Engineer: The target is a carboxyltransferase domain-containing protein from Gammaproteobacteria, possibly just one domain of it. The binder is a nanobody, numbered sequentially rather than by an antibody scheme.

Target: MKPRIEVVAIDCLMLRLFDDIAESNMPWMLAASERLRASFAGQLIDLVPSYTTLMVHYDLLALSPAQARELINQALTGLQP

Starting binder: EVQLVESGGGTVQPGGSLRLSCEVSGTSFRLELMGWDRQAPGKQRELVATITSSGSIYYADSVKGRFAISRDKDKNTVYLEMNNLKPEDTAVYYCDVFPKEGGWIDLGDSWGQGTQVTVSS

Predicted structure:
């Protein structure tokens, strides 16, 4: 799965996993959330899911934007619901 | 076709100064985040500084007051003025860029090879 990513603040990225709202998204959203929490671990300030998006707020003291993007790519590679 | 050119590294004595620059070409995207990471031998890569398109800036505590980041408002170019350099600043410095939004840009090995900064007595 390859999300679209938008920079929403210096330390905050919006991941769009789906284009349309559907109940079938929920297992994917939960799986992605678990993978992202595990990948970022203590370097995550907040993870806020919505219908089609996940907002990742991470610690710039610990991670650069490049490192955050890499963690997202690794977390979502091979994702299954 | 995105290309990134880092320059300005070198060898200086403690207390010296260097100015790094990074020019990004081959894209029509406006870059939102531009910044600098560094990696010393045997250490993990760490954020040095980053700047947004609106001019908000973040500095790592270890470089505050000594380094200044800036970007050209009309070009995809970011600069790092490094003053009062110390031996612990010795590292490879990498330019890091992030567009506002869009499809993925493949940022693999083709993005920055870094520029070496060596501070030695």
């Amino acid at each position: 799965m390859k999300p679209r990513i938008e920079v929403v603040a210096i330390d905050c990225l919006m991941l769009r996993l789906f284009d349309d709202i559907a109940e079938s998204n929920m297992p994917w959203m939960l799986a992605a959330s678990e993978r992202l929490r595990a990948s970022f671990a203590g370097q995550l300030i907040d993870l806020v899911p919505s219908y089609t998006t996940l907002m990742v707020h991470y610690d710039l003291l610990a991670l650069s934007p490049a490192q955050a993007r890499e963690l997202i790519n690794q977390a979502l590679t091979g994702l299954q619901p | 076709e995105v290309q990134l050119v880092e320059s300005g590294g070198g060898t200086v004595q403690p207390g010296g100064s260097l100015r790094l620059s990074c020019e990004v070409s081959g894209t029509s995207f406006r870059l939102e985040l531009m910044g600098w990471d560094r990696q010393a031998p045997g250490k993990q890569r760490e954020l040095v500084a980053t700047i947004t398109s609106s001019g908000s800036i973040y500095y790592a505590d270890s470089v505050k007051g000594r380094f200044a980041i800036s970007r050209d408002k009309d070009k995809n170019t970011v600069y790092l003025e490094m003053n009062n350099l110390k031996p612990e600043d010795t590292a490879v410095y990498y330019c890091d860029v992030f567009p506002k939004e869009g499809g993925w840009i493949d940022l693999g090995d083709s993005w920055g090879q870094g520029t070496q900064v060596t501070v030695s007595s």

Where is the site?

Analyst: It spans the target's strand around I5 and V7, loop residues I10, L60 and S64, and the helix beginning at P65. The binder meets it with all three CDR loops and some framework. Every structure and binding outcome here is computed, and none is measured.

Engineer: Would T52F with W104V make the binder better?

Analyst: Probably not; predicted binding is worse, so the start remains the running best. The binder's T52, in CDR2, rests against target I10, and its W104, in CDR3, covers target P3, I5, R69 and N73. The variant has no reliable placement. Phenylalanine may crowd I10, or valine may leave too much uncovered.

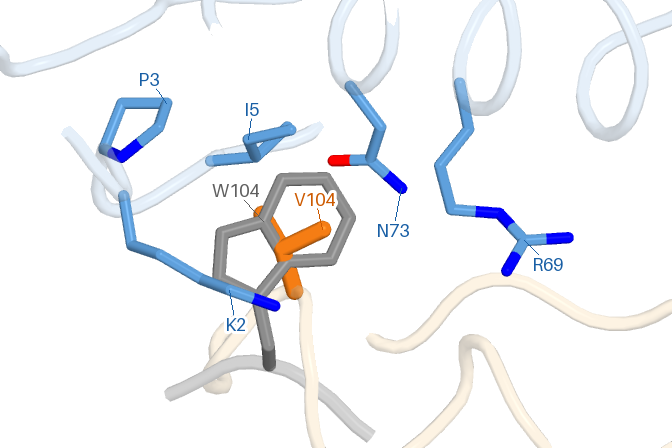
W104V overlaid on the earlier pose near target P3, I5, R69 and N73, with the old side chain gray, the new one orange and the target blue. These views use one predicted model apiece and draw its polar contacts as dashes; the text follows the consensus of the predictions, so the two can differ.

Engineer: I'm thinking about G108A in CDR3. Worth it?

Analyst: Not for binding; little change is expected. Glycine has no stable contact, and alanine only grazes target R69 and E70, apparently too lightly to matter.

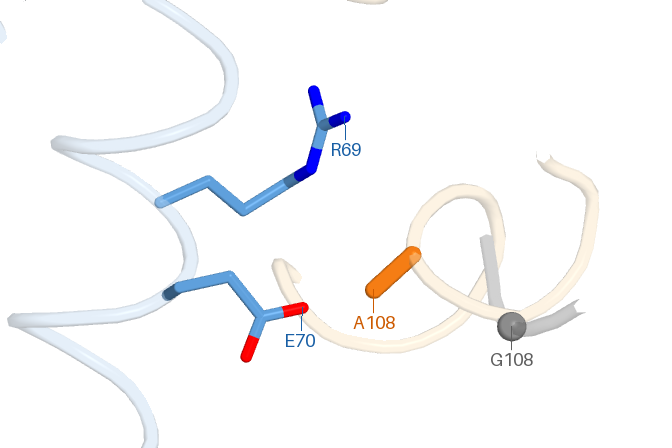
G108A with target R69 and E70.

Engineer: Would S56R in CDR2 tighten or loosen the grip?

Analyst: Neither, by prediction. Serine and arginine both just brush target I10, which offers the new charge no partner. The binder's F98 trades target I5 and L13 for A66, with no evident net benefit.

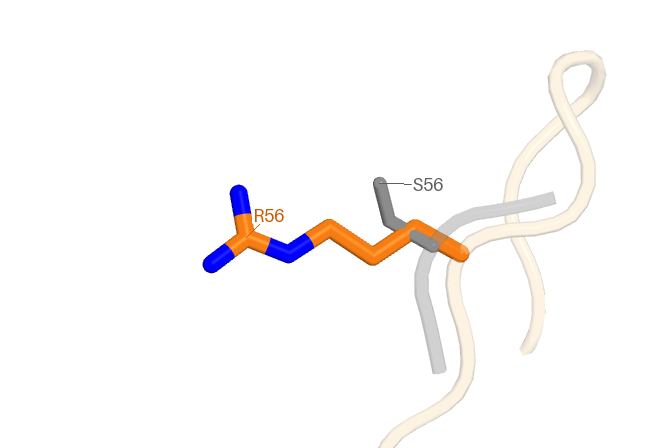
S56R, with no target residue near enough to draw.

Engineer: Is the interaction likely to be reinforced by I57T, next door?

Analyst: No, it is predicted to stay about as is. Isoleucine's faint touch on target I10 disappears with threonine, which suggests it contributes little.

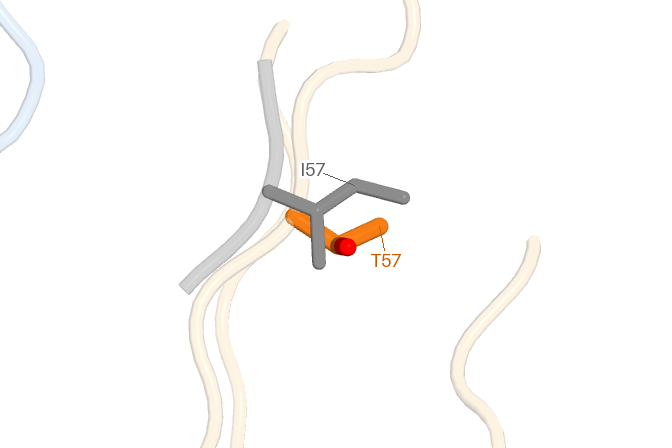
I57T, with no target residue in drawing range.

Engineer: Does D96G with G102R, both in CDR3, tend to improve or spoil binding?

Analyst: It tends to spoil it in the predictions. The binder's D96 lies against target A66 and hydrogen-bonds to its backbone, while G102 skims target R4 and I5. No dependable pose emerges for the variant. Glycine gives up that bond and arginine brings positive charge near R4, but either could be responsible.

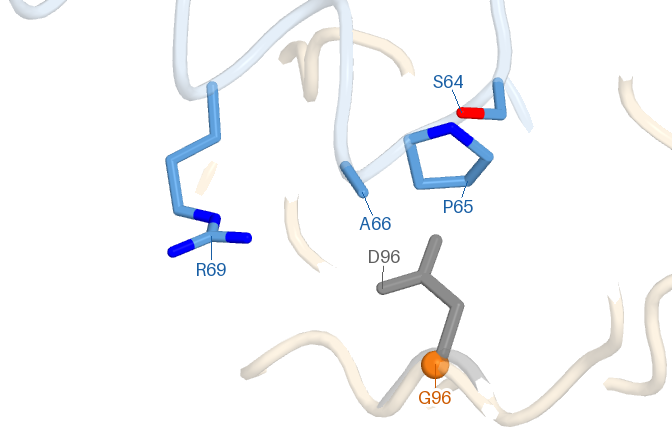
D96G overlaid on the earlier pose, with target S64, P65, A66 and R69.

Engineer: Would L33F with T50V make the binder better?

Analyst: Probably not; the prediction is worse. The binder's L33, in CDR1, nestles among target V7, I10 and P65, and T50, in CDR2, also meets I10. The variant's placement is uncertain. Both replacements are hydrophobic, like the patch, so shape may be the trouble, though I can't separate their effects.

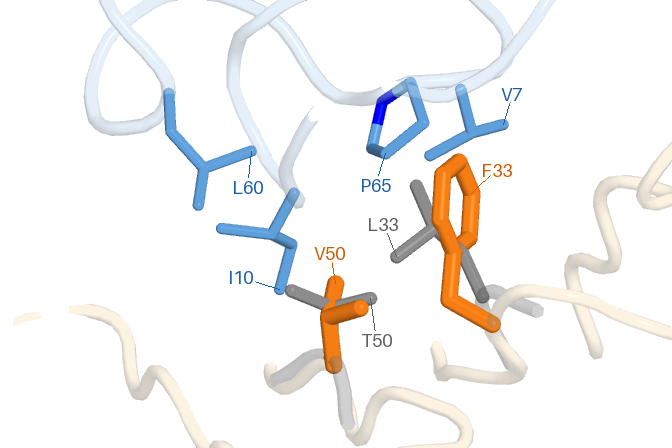
L33F and T50V with target V7, I10, L60 and P65.

Engineer: What about Y58G with D96K? Worth it?

Analyst: Probably not; binding is predicted to fall sharply. The binder's Y58, in CDR2, covers target L60 and L61, and D96 bonds to the backbone of target A66. No convincing complex is modelled. Glycine removes the ring and lysine reverses a charge near target R69, so both are plausible causes.

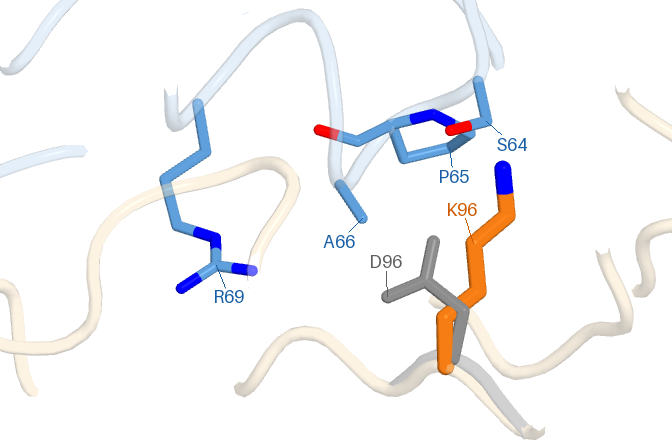
D96K overlaid on the earlier pose, with target S64, P65, A66 and R69.

Engineer: Would P99A in CDR3 tighten or loosen the grip?

Analyst: Tighten it greatly, the prediction says, and this becomes the running best. Proline only grazes target V7, and alanine has no stable contact, but the loop's other contacts shift. The binder's W104 gains target R4, and I105 gains target I5. Its K100 loses hydrogen bonds to target V7, while E101 no longer sits near the like charge of target E6. Removing proline's backbone constraint probably lets the loop settle better along the strand.

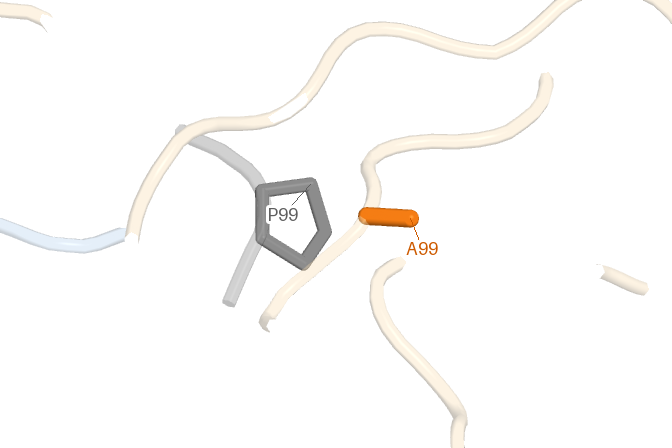
P99A, with no target residue close enough to show.

Engineer: Is the interaction likely to be reinforced by S28N in CDR1?

Analyst: No, it should stay about the same in the model. Neither side chain holds any lasting contact with the target.

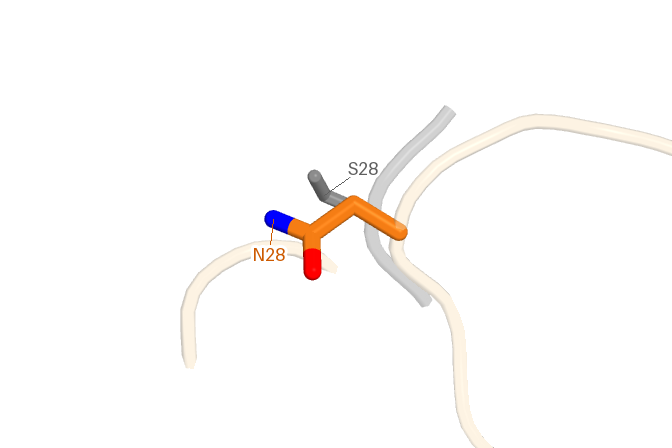
S28N, with no target residue near enough to draw.

Engineer: Does E32N, in the same loop, tend to improve or spoil binding?

Analyst: It is predicted to spoil it badly. Glutamate lies against target V7. Asparagine keeps that contact and adds a hydrogen bond to V7's backbone, and the binder's W104 picks up target I5. These contacts don't explain the loss, and an extra hydrogen bond is no guarantee of a gain.

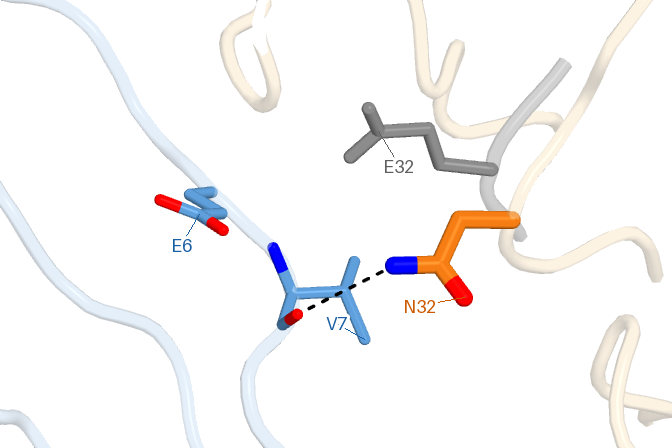
E32N with target E6 and V7.

Engineer: Would G103V in CDR3 make the binder better?

Analyst: Probably not; it looks far worse in the prediction. The glycine has no stable target contact, yet valine leaves the binder without a trustworthy pose. The loop may need a backbone turn there that glycine allows and a branched residue resists.

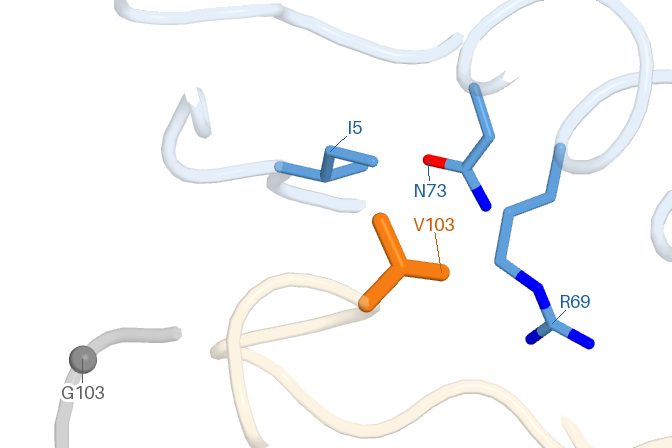
G103V overlaid on the earlier pose, with target I5, R69 and N73.

Engineer: I'm considering T50Y in CDR2. Worth it?

Analyst: Probably, yes. A gain in binding is predicted, and it joins P99A in the running best. Threonine touches target I10 and P65, whereas tyrosine leaves I10 and leans on P65. Aromatic rings often pair well with proline, which may account for the gain.

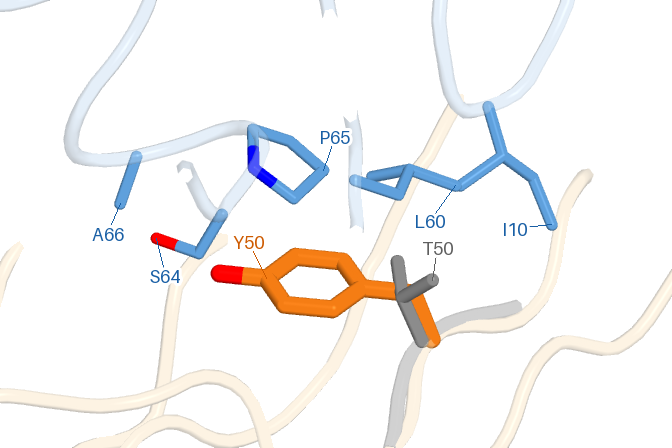
T50Y with target I10, L60, S64, P65 and A66.

Engineer: Would Y58W tighten or loosen the grip?

Analyst: Loosen it considerably, by prediction. In the running best, the binder's Y58 sits against target I10 and L60. With tryptophan, no reliable pose is found. The larger ring may not fit, or the hydroxyl may be missed.

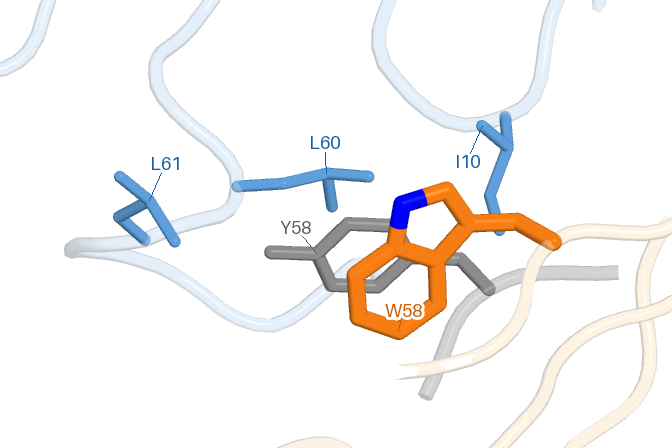
Y58W with target I10, L60 and L61.

Engineer: Is the interaction likely to be reinforced by Y50G?

Analyst: No, it is predicted to be severely undermined. The ring's contact with target P65 goes, and glycine merely brushes target I10. The binder's L47 and D96 pick up P65, and L47 also reaches target L60, but framework R45 loses its backbone hydrogen bond to target Q67. The neighbours apparently can't replace the ring.

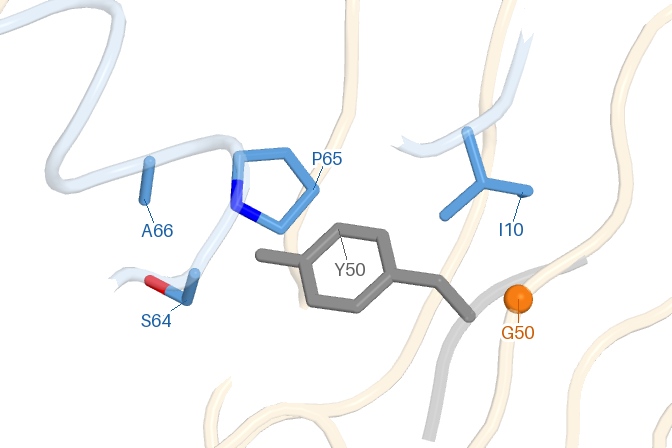
Y50G with target I10, S64, P65 and A66.

Engineer: Does I105V in CDR3 tend to improve or spoil binding?

Analyst: It seems to do neither in the predictions. Both residues rest against target I5 and form a backbone-to-backbone hydrogen bond with it. Both are branched and suit a strand, so the extra carbon appears dispensable.

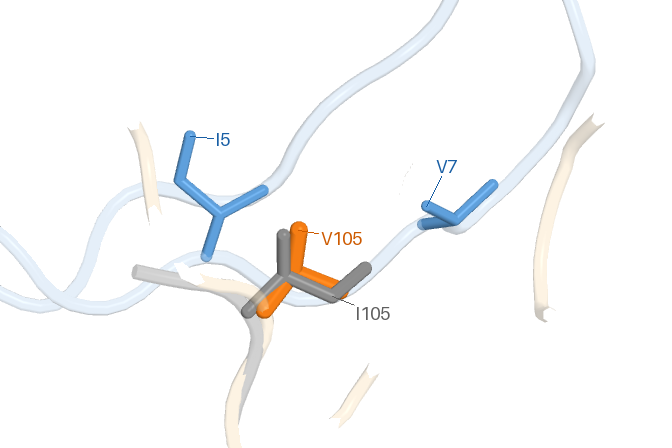
I105V with target I5 and V7.

Engineer: Would Y50M make the binder better?

Analyst: Probably not; predicted binding is much worse. Methionine keeps target P65 and adds I10. The binder's L47 gains target L60 and P65, while its L33 loses I10. With threonine, glycine and methionine all behind tyrosine, I infer that the position favors a broad, rigid ring over simply touching P65.

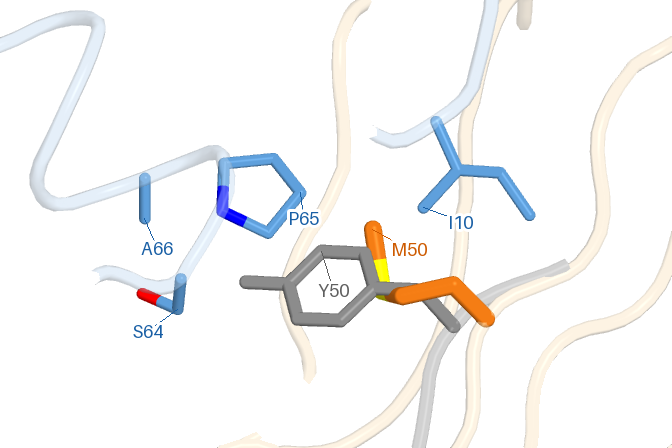
Y50M with target I10, S64, P65 and A66.

Engineer: How about L33A with K100P? Worth it?

Analyst: Probably not; a steep fall in binding is expected. The binder's L33 contacts target V7, I10 and P65, while K100 now has no stable partner. The variant can't be placed with confidence. Alanine may leave a hollow, or proline may distort CDR3.

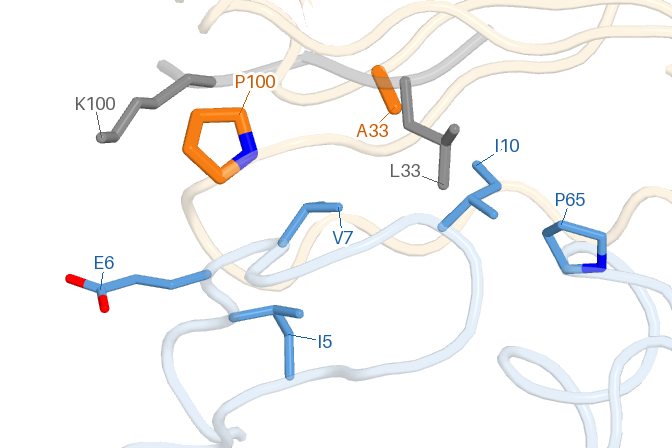
L33A and K100P with target I5, E6, V7, I10 and P65.

Engineer: Would S56T with D96S tighten or loosen the grip?

Analyst: Tighten it, by prediction, and both enter the running best. The binder's position 56 skims target I10 before and after. D96 by now lies against target A66 and forms a salt bridge with target R69. Serine gives up the bridge and only grazes A66, while the binder's F98 gains A66. Burying less charge might help, but neither replacement is tried alone, so neither gets the credit.

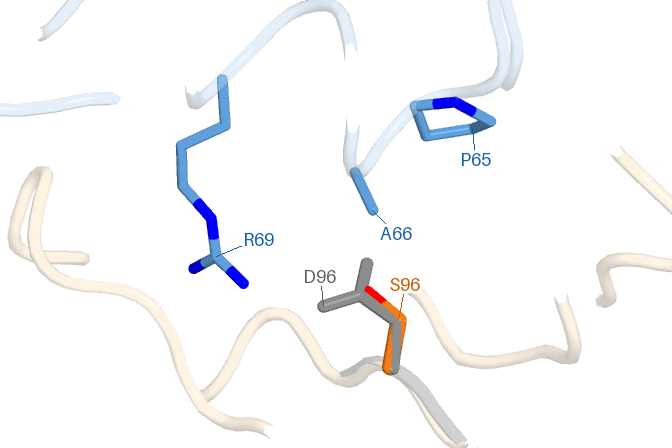
D96S with target P65, A66 and R69.

Engineer: Is the interaction likely to be reinforced by S96L with G108Y?

Analyst: No, it is predicted to be badly undermined. Leucine makes fuller contact with target A66 than serine does. However, the binder's G108 now has a backbone hydrogen bond to target R69, and tyrosine holds no stable contact. The binder also loses V97's backbone bond to R69, I105's to target I5, and L107's contact with target P3. Added bulk at either position may dislodge CDR3.

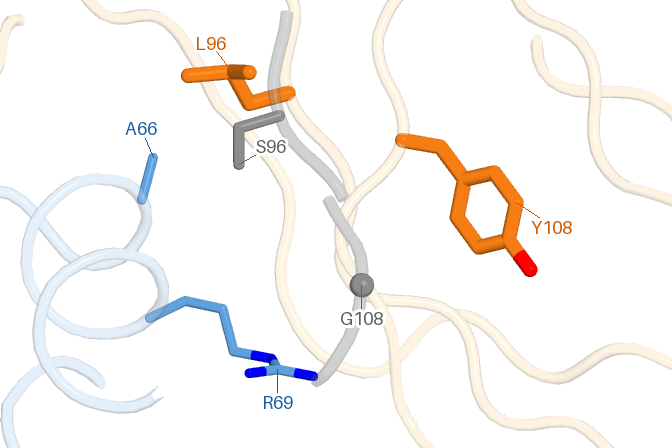
S96L and G108Y with target A66 and R69.

Engineer: Which design comes out best overall?

Analyst: The one carrying T50Y, S56T, D96S and P99A. It is predicted to bind far better than the start, with a confidently modelled interface.

Its sequence: EVQLVESGGGTVQPGGSLRLSCEVSGTSFRLELMGWDRQAPGKQRELVAYITSSGTIYYADSVKGRFAISRDKDKNTVYLEMNNLKPEDTAVYYCSVFAKEGGWIDLGDSWGQGTQVTVSS

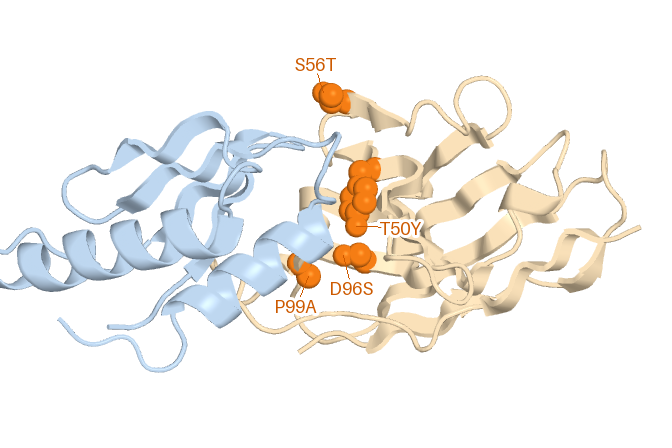
The whole final complex, with the target pale blue, the binder pale orange and side chains that differ from the start as orange spheres.

Engineer: So what does this target want from a binder?

Analyst: The predictions favor hydrophobic cover around target V7, I10 and P65. On the binder, that means L33 against V7 and P65, tyrosine at 50 over S64 and P65, tyrosine at 58 against I10 and L60, and F98 spanning strand and helix. Framework D37 and R45 add hydrogen bonds to target S64 and Q67, though they and F98 are never varied.

They also favor a CDR3 free to lie along the target. That calls for alanine rather than proline at 99, glycine at 103, and isoleucine or valine at 105, bonding to the backbone of target I5. The backbones of binder V97 and G108 hold target R69. Serine at 96 belongs to the best design, though that evidence comes from a pair.

The replacements the predictions most clearly warn against are asparagine at 32, glycine or methionine at 50, tryptophan at 58 and valine at 103, along with added bulk at 96 and 108 together. Binder positions 28, 56 and 57 tolerate the single replacements tried, with little predicted gain.